# Fitting a nanobody to a VOC family protein

A site that mixes histidines and charged groups with aromatic rings and a partly hydrophobic helix poses a double problem: a binder must cover the nonpolar surface while satisfying the polar groups it buries. Here the site belonged to a VOC family protein from an Alphaproteobacteria bacterium, and the binder was a nanobody.

Target sequence: MARIKHIALVTDDPAKTAEFYKQHFGLTELYRRPTDTGEKGVWLSDGYIYFAILKYGTGDAPKLGPGQTSDLRGIHHIGFQVDDIQETAAALEAAGVQPAPMDRSRPREVRPMGPPSEAVNLKYLGPDAVHFDVRQRGWDEAIELGMDRYELTPANEKAAE

Starting nanobody: EVQLVESGGGLVQPGGSLTLSCAASGFTVDDYASAWYRQAPGKKRELVAGILQSGSTNYMDSVKGRFTISRDNAKNSVYLQMNSLRAEDTAVYYCATLYIEGDNPYKVWGQGTLVTVSS

Predicted complex (target, then binder):
Amino acid sequence: MARIKHIALVTDDPAKTAEFYKQHFGLTELYRRPTDTGEKGVWLSDGYIYFAILKYGTGDAPKLGPGQTSDLRGIHHIGFQVDDIQETAAALEAAGVQPAPMDRSRPREVRPMGPPSEAVNLKYLGPDAVHFDVRQRGWDEAIELGMDRYELTPANEKAAE
Amino acid sequence: EVQLVESGGGLVQPGGSLTLSCAASGFTVDDYASAWYRQAPGKKRELVAGILQSGSTNYMDSVKGRFTISRDNAKNSVYLQMNSLRAEDTAVYYCATLYIEGDNPYKVWGQGTLVTVSS
């Protein structure tokens, strides 16, 4: 069974928006990415969900789906963690599910090196052009690292292979 | 291109010291969390030490007090200082950074550097 593990929210002010959720719901900040003009993103978690709070600008047009503009705000996509990304991708494509315009799942010449199963992130369009991500791993590892929750067991280290 | 390159491995006596280096290119290493992993022959790769974007560090129990992870912004590098080395520390050591592209994380790995602790 797939699990919902990721939510991406687009906002004008990631730092202010992140502070709201931290203050009212006690979410933990995993990471932030500043720019010269402020915060491009802040990543939070409750220990389960990898919650991205992002700012899109004019250079993010490839990330917009049908009928969306650069003033998009609110939930942009959700992410499903699956047991077998190749099997899931084959089933989605056989069902006619369309890849999203900004699909980064395909090999890139400059993509970070590592075990292939860790590097794969597929992006699709669901009903009503809602974006969704599909991954096998990566979200749990980011939550663990960002929350200072190193669990050094042999089973947890399997992903590095 | 985004790359990590480890160096500094070698042969060392028990009780000795080594400093491993991990040079990053294509991104600023301080913007991300980084870690050192190791893999001994026939064993699974294990997390040894991590350093968060904030600078907070964490260590596996067996290396606490002996190993220190750090980074140097001027050299865009991550280091592992290994003191009081033991035979069980023999492994290939890998540097990894949790690189973020768009809104999703990716581990960037180096090629590894061999550490042998032997009399």

All structures and effects were computed by structure prediction rather than measured. Numbering is sequential along each chain, not by an antibody scheme.

## Design 1: I100->V and E101->I

In the binder's CDR3, I100 lay against target Y31 and W43, while E101 formed salt bridges with target R104 and R108. Compared with the start, the predicted binding outcome was a gain, and both edits entered the current lead.

The pose shifted, V100 kept only target Y31, and I101 met target P107. The salt bridges were apparently dispensable, though neither edit could be credited alone.

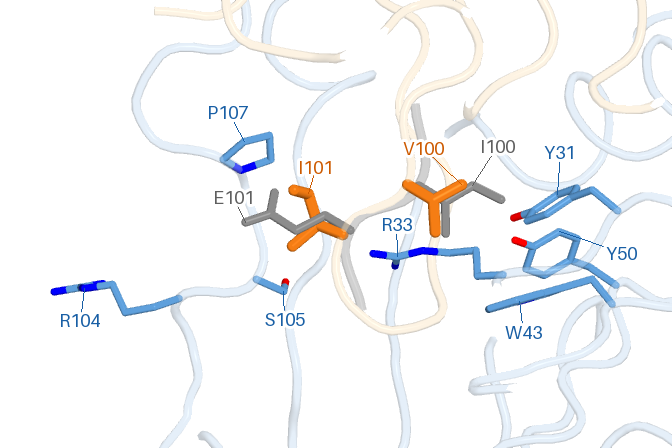
I100->V and E101->I near target Y31, W43, R104 and P107, with old side chains gray, new ones orange and target residues blue. Throughout, dashed lines are the polar contacts of just the one model drawn; some don't hold up in repeat predictions, and the text doesn't count them.

## Design 2: L98->W

CDR3 residue L98 rested on A142 and L145 of the target helix. With tryptophan there, predicted association was strongly favored over the current lead, and the edit was kept.

W98 retained both contacts and reached target E141. As the binder shifted, its L52 met target L145, its N58 bonded to the backbone of target E144, and its V100 reached target W43. The broad indole ring probably covered the helix more fully.

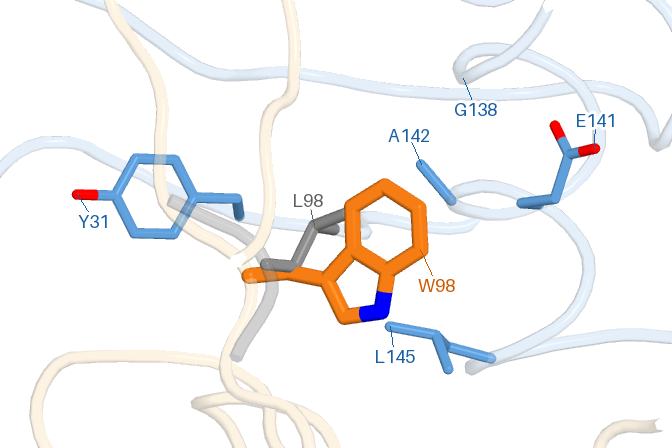
L98->W beside target E141, A142 and L145.

## Design 3: I101->E

Binder I101, now without a steady partner, was returned to glutamate. With this edit included, the binder was expected to fall far short of the current lead.

E101 only grazed target R33, the pose moved, and binder N58 lost its hydrogen bond. Glutamate may have paid a desolvation cost without a compensating salt bridge.

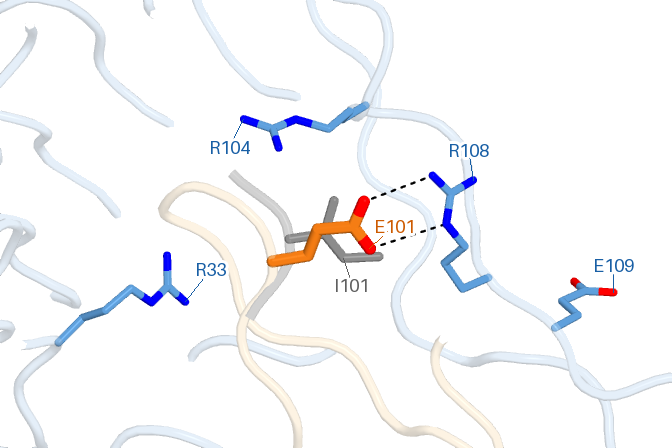
I101->E near target R33, R104, R108 and E109.

## Design 4: A35->W and G50->W

A35 in CDR1 and G50 in CDR2 each brushed target L145. Together, the edits greatly weakened predicted affinity.

No reliable pose emerged. Two bulky rings plausibly exceeded the room beside the helix.

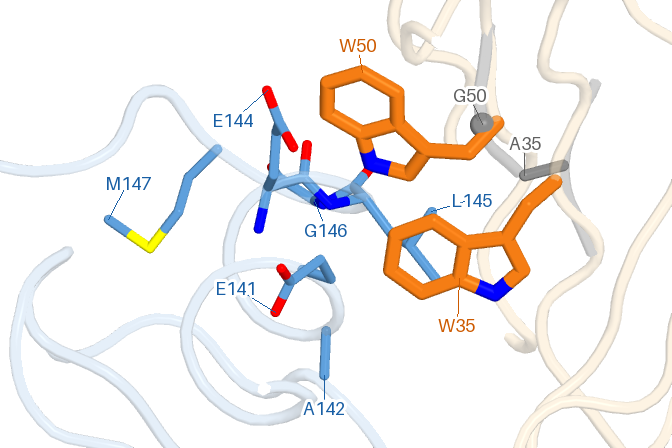
A35->W and G50->W laid onto the earlier pose, near target E144, L145 and G146.

## Design 5: L52->I and V100->L

CDR2 residue L52 covered target L145 and G146, while binder V100 contacted target Y31 and W43. The binder bearing both edits was predicted to underperform the current lead by a wide margin.

L100 added target R33, but in the shifted pose I52 only skimmed the helix, and binder L47 and N58 lost contacts there. A loosened hold on the helix likely outweighed the addition.

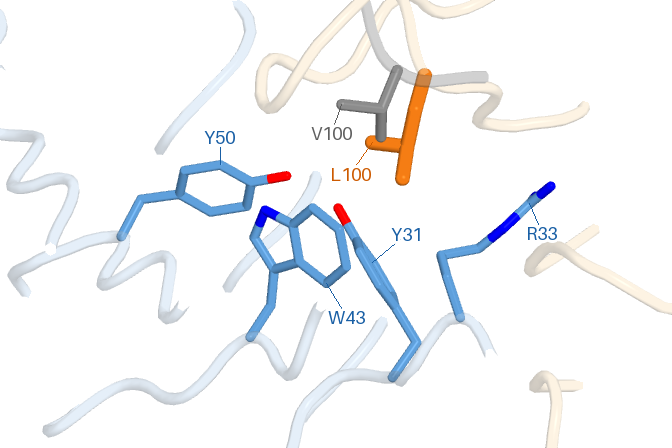
V100->L among target Y31, R33 and W43.

## Design 6: Y99->F and V100->I

In CDR3, Y99 had no consistent partner, and V100 touched target Y31 and W43. Against the current lead, the computed outcome was a gain in binding, so both edits were carried forward.

F99 likewise lacked a partner, and the restored I100 touched the same residues, so the contacts did not explain the gain. Isoleucine may have filled the space better, but neither edit was tested alone.

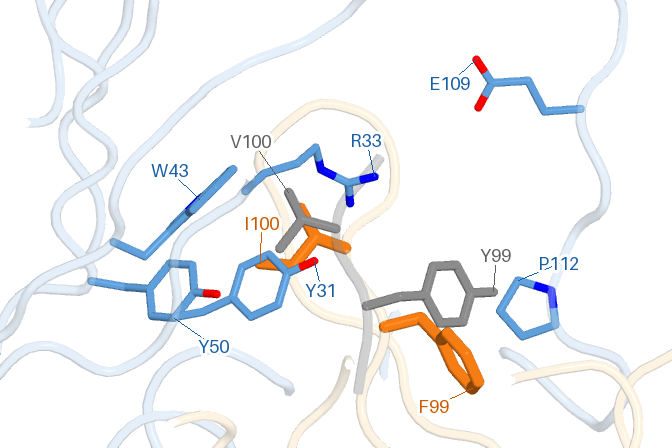
Y99->F and V100->I near target Y31, W43 and P112.

## Design 7: N58->K and Y106->F

N58 in CDR2 hydrogen-bonded to the backbone of target E144 and lay against target G146. Y106 in CDR3 grazed target A119, N121 and R135. With both edits, modelled association was on par with the current lead, which stayed in place.

K58 kept the hydrogen bond and added target M147 and a salt bridge to target D148. F106 settled against target P107, A119 and R135, while binder P105 lost its packing on R135. Extra contacts thus brought no evident advantage.

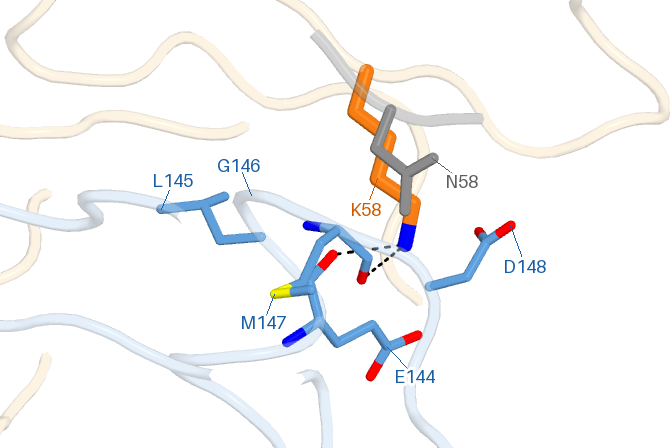
N58->K beside target E144, M147 and D148.

## Design 8: F99->G and I101->V

Neither binder F99 nor I101 touched the target steadily. With both replaced, the binder was expected to trail the current lead badly.

The complex could not be modelled with confidence. These residues may have supported the shape of CDR3, which a flexible glycine could loosen.

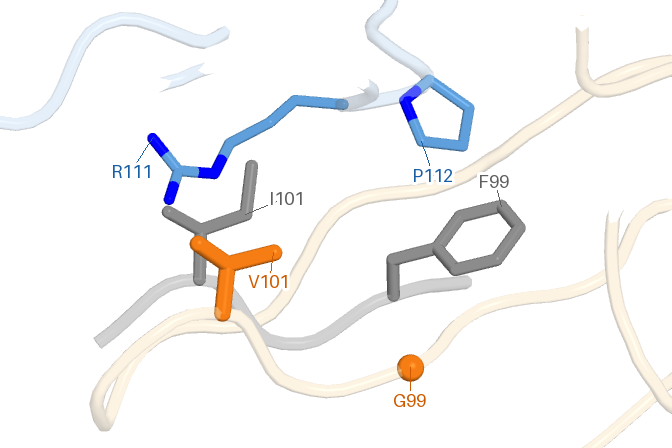
F99->G and I101->V near target R111 and P112.

## Design 9: G50->P and F99->S

Binder G50 lightly touched target L145, and binder F99 had no regular partner. The pair of edits weakened predicted affinity.

P50 met target Y150 in a shifted pose, and S99 found no steady contact. Binder L47, L52 and N58 each lost a helix contact, probably a poor exchange for those gained elsewhere.

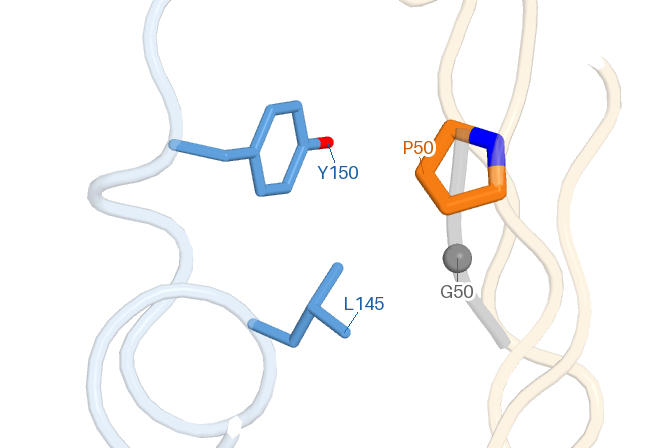
G50->P with target L145 and Y150.

## Design 10: P105->L

CDR3 residue P105 nestled among target Y50, R135, W139 and A142, its backbone hydrogen-bonded to R135. The leucine variant greatly underperformed the current lead in predicted binding.

L105 kept that bond and reached target G138, but lost packing on target R135 and A142. Binder D103 also lost contacts with target H6, W43 and L54, suggesting that proline positioned the neighboring loop residues.

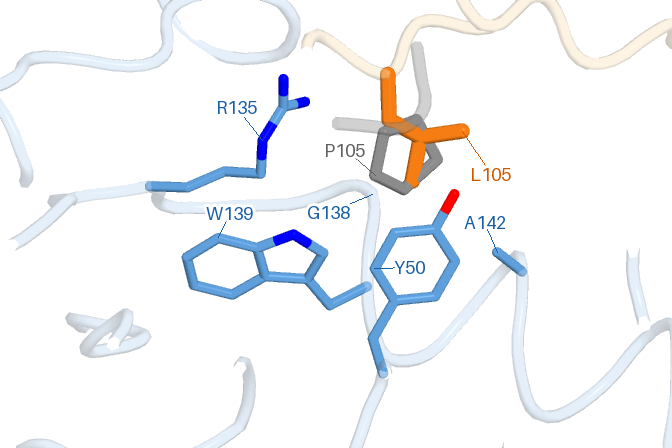
P105->L among target Y50, R135, G138 and W139.

## Design 11: G50->W

Binder G50, at the edge of target L145, was now changed alone. Relative to the current lead, the predicted binding outcome was a large loss.

Again no dependable pose was found. This tryptophan was harmful by itself, probably through crowding.

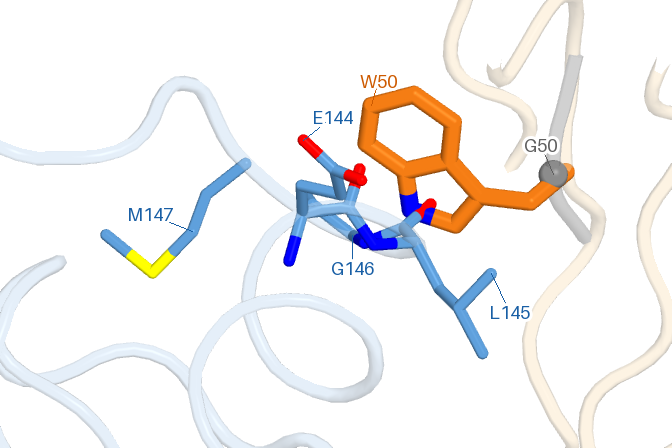
G50->W laid onto the earlier pose, beside target E144, L145 and G146.

## Design 12: P105->V

Valine replaced binder P105, which sat against target Y50, R135, W139 and A142. Computed association was strongly disfavored relative to the current lead.

The pose was too uncertain to assign contacts. Since valine is close to proline in size, the ring's shape and backbone restraint probably mattered more than hydrophobic bulk.

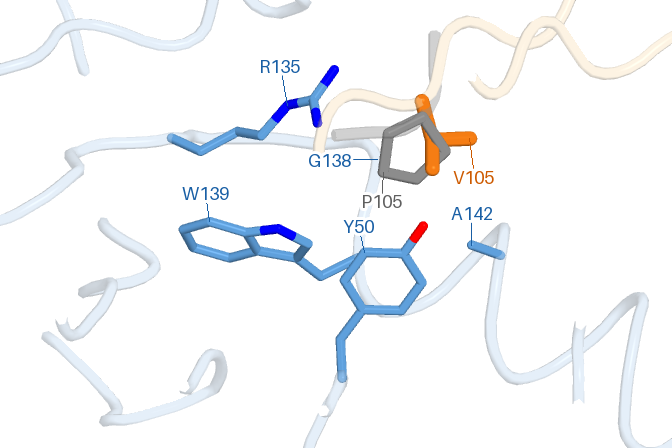
P105->V near target Y50, R135, W139 and A142.

## Design 13: N58->K

Binder N58, the partner of target E144 and G146, was edited alone. With lysine there, the binder was expected to bind less well than the current lead.

K58 again bonded to target E144, M147 and D148, and binder P105 again lost packing on target R135. The salt bridge may not have repaid the cost of ordering a long side chain.

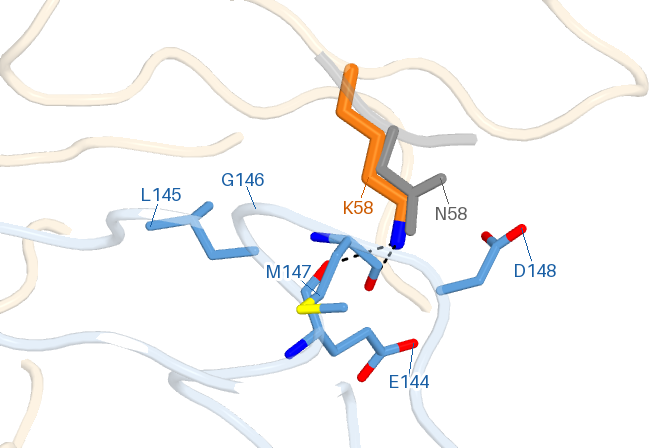
N58->K with target E144, G146, M147 and D148.

## Design 14: Y32->D and V108->L

Y32 in CDR1 leaned on target Y31, and V108 in CDR3 on target M113. These edits sharply reduced predicted affinity.

L108 kept its partner, but D32 paired with target R149 in a new pose, and binder L47 and L52 lost helix contacts. The rearrangement likely cost more than the ion pair supplied.

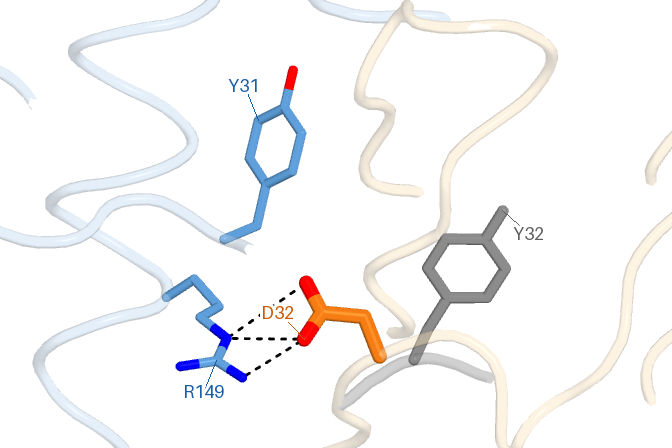
Y32->D near target Y31 and R149, with the old binder laid onto the new pose.

## Design 15: I101->E and D103->E

Binder I101 lacked a steady contact. Binder D103 hydrogen-bonded to target H6, H77 and, through its backbone, W43. It also touched target L54 and paired with target K123, close to the like charge of target D133. The doubly edited binder underperformed the current lead in predicted binding.

E101 grazed target R106 and P107. E103 kept the salt bridge but lost both histidine bonds, perhaps through its extra length. Because I101->E had already been harmful alone, the effect of D103->E remained unresolved.

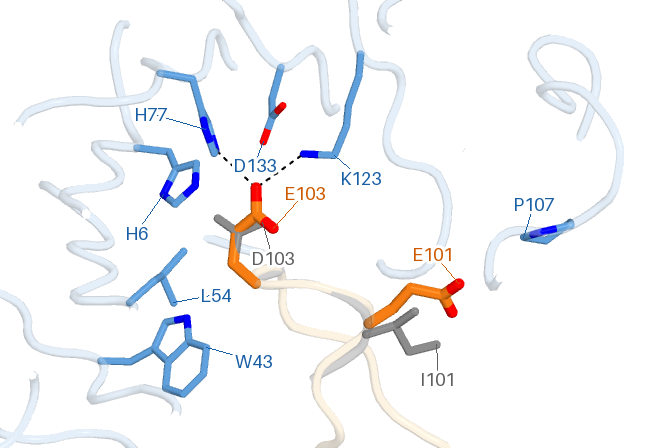
I101->E and D103->E near target H6, H77, P107 and K123.

## Design 16: Y106->F

Binder Y106 made glancing contact with target A119, N121 and R135. The predicted binding outcome was a wash, and the current lead was retained.

F106 sat more closely against target A119 and R135. The hydroxyl apparently contributed little.

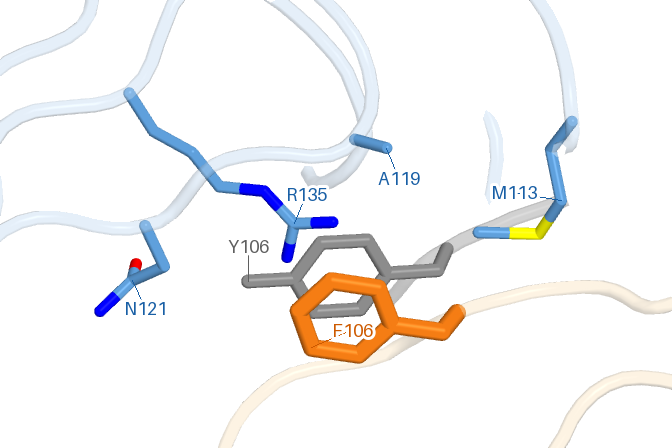
Y106->F beside target A119, N121 and R135.

## Design 17: N58->D

The amide of binder N58 bonded to the backbone of target E144. With aspartate instead, predicted association was heavily disfavored relative to the current lead.

No trustworthy pose resulted. Backbone carbonyls at a helix end favor hydrogen-bond donors, which asparagine and lysine supply, whereas a carboxylate would probably be repelled.

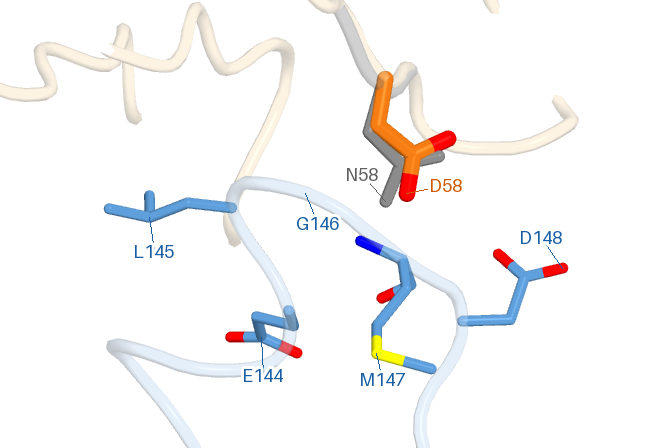
N58->D laid onto the earlier pose, near target E144, G146 and D148.

## Design 18: L52->V

Binder L52 lay across target L145 and G146. With valine included, the binder was expected to bind more weakly than the current lead.

V52 reached only target L145, and binder N58 moved its hydrogen bond from target E144 to L145. As with isoleucine, branching near the backbone may have fitted the helix poorly.

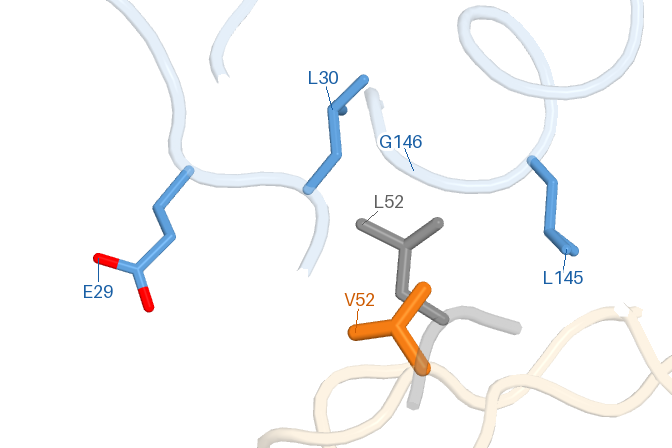
L52->V beside target L145 and G146.

## What the target favored

Design 6 was the best overall, differing from the start by L98->W, Y99->F and E101->I. Its predicted binding was far better than the start's, and its interface was modelled with moderate confidence.

Final nanobody: EVQLVESGGGLVQPGGSLTLSCAASGFTVDDYASAWYRQAPGKKRELVAGILQSGSTNYMDSVKGRFTISRDNAKNSVYLQMNSLRAEDTAVYYCATWFIIGDNPYKVWGQGTLVTVSS

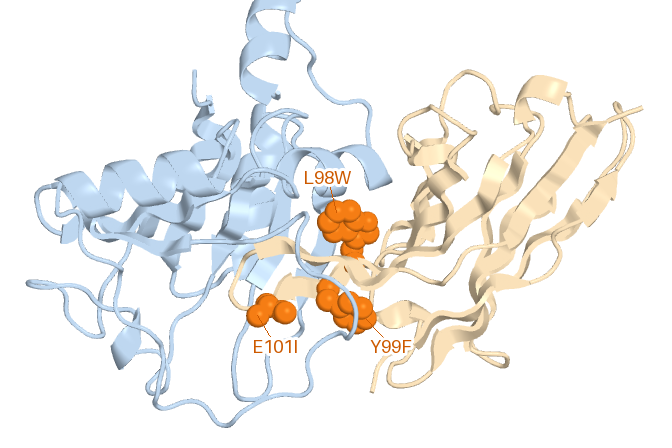
The final complex, with the target pale blue, the binder pale orange and side chains differing from the start as orange spheres.

The predictions favored a binder that covered the target helix around L145, using tryptophan at 98, leucine at 52, a neutral hydrogen-bond donor at 58 and glycine at 50. In CDR3, proline at 105 fitted beside target Y50 and W139, while D103 and N104 engaged the polar residues around target H6, although N104 was never varied. Binder Y32 and I100 covered target Y31. The best design also carried hydrophobic residues at 99 and 101 without steady contacts, and position 106 accepted either tyrosine or phenylalanine.

The predictions disfavored bulk at binder position 50, beta-branching at 52, charge at 58, glutamate at 101, and leucine or valine at 105. They tended to reward preserving the fit along the helix over adding salt bridges.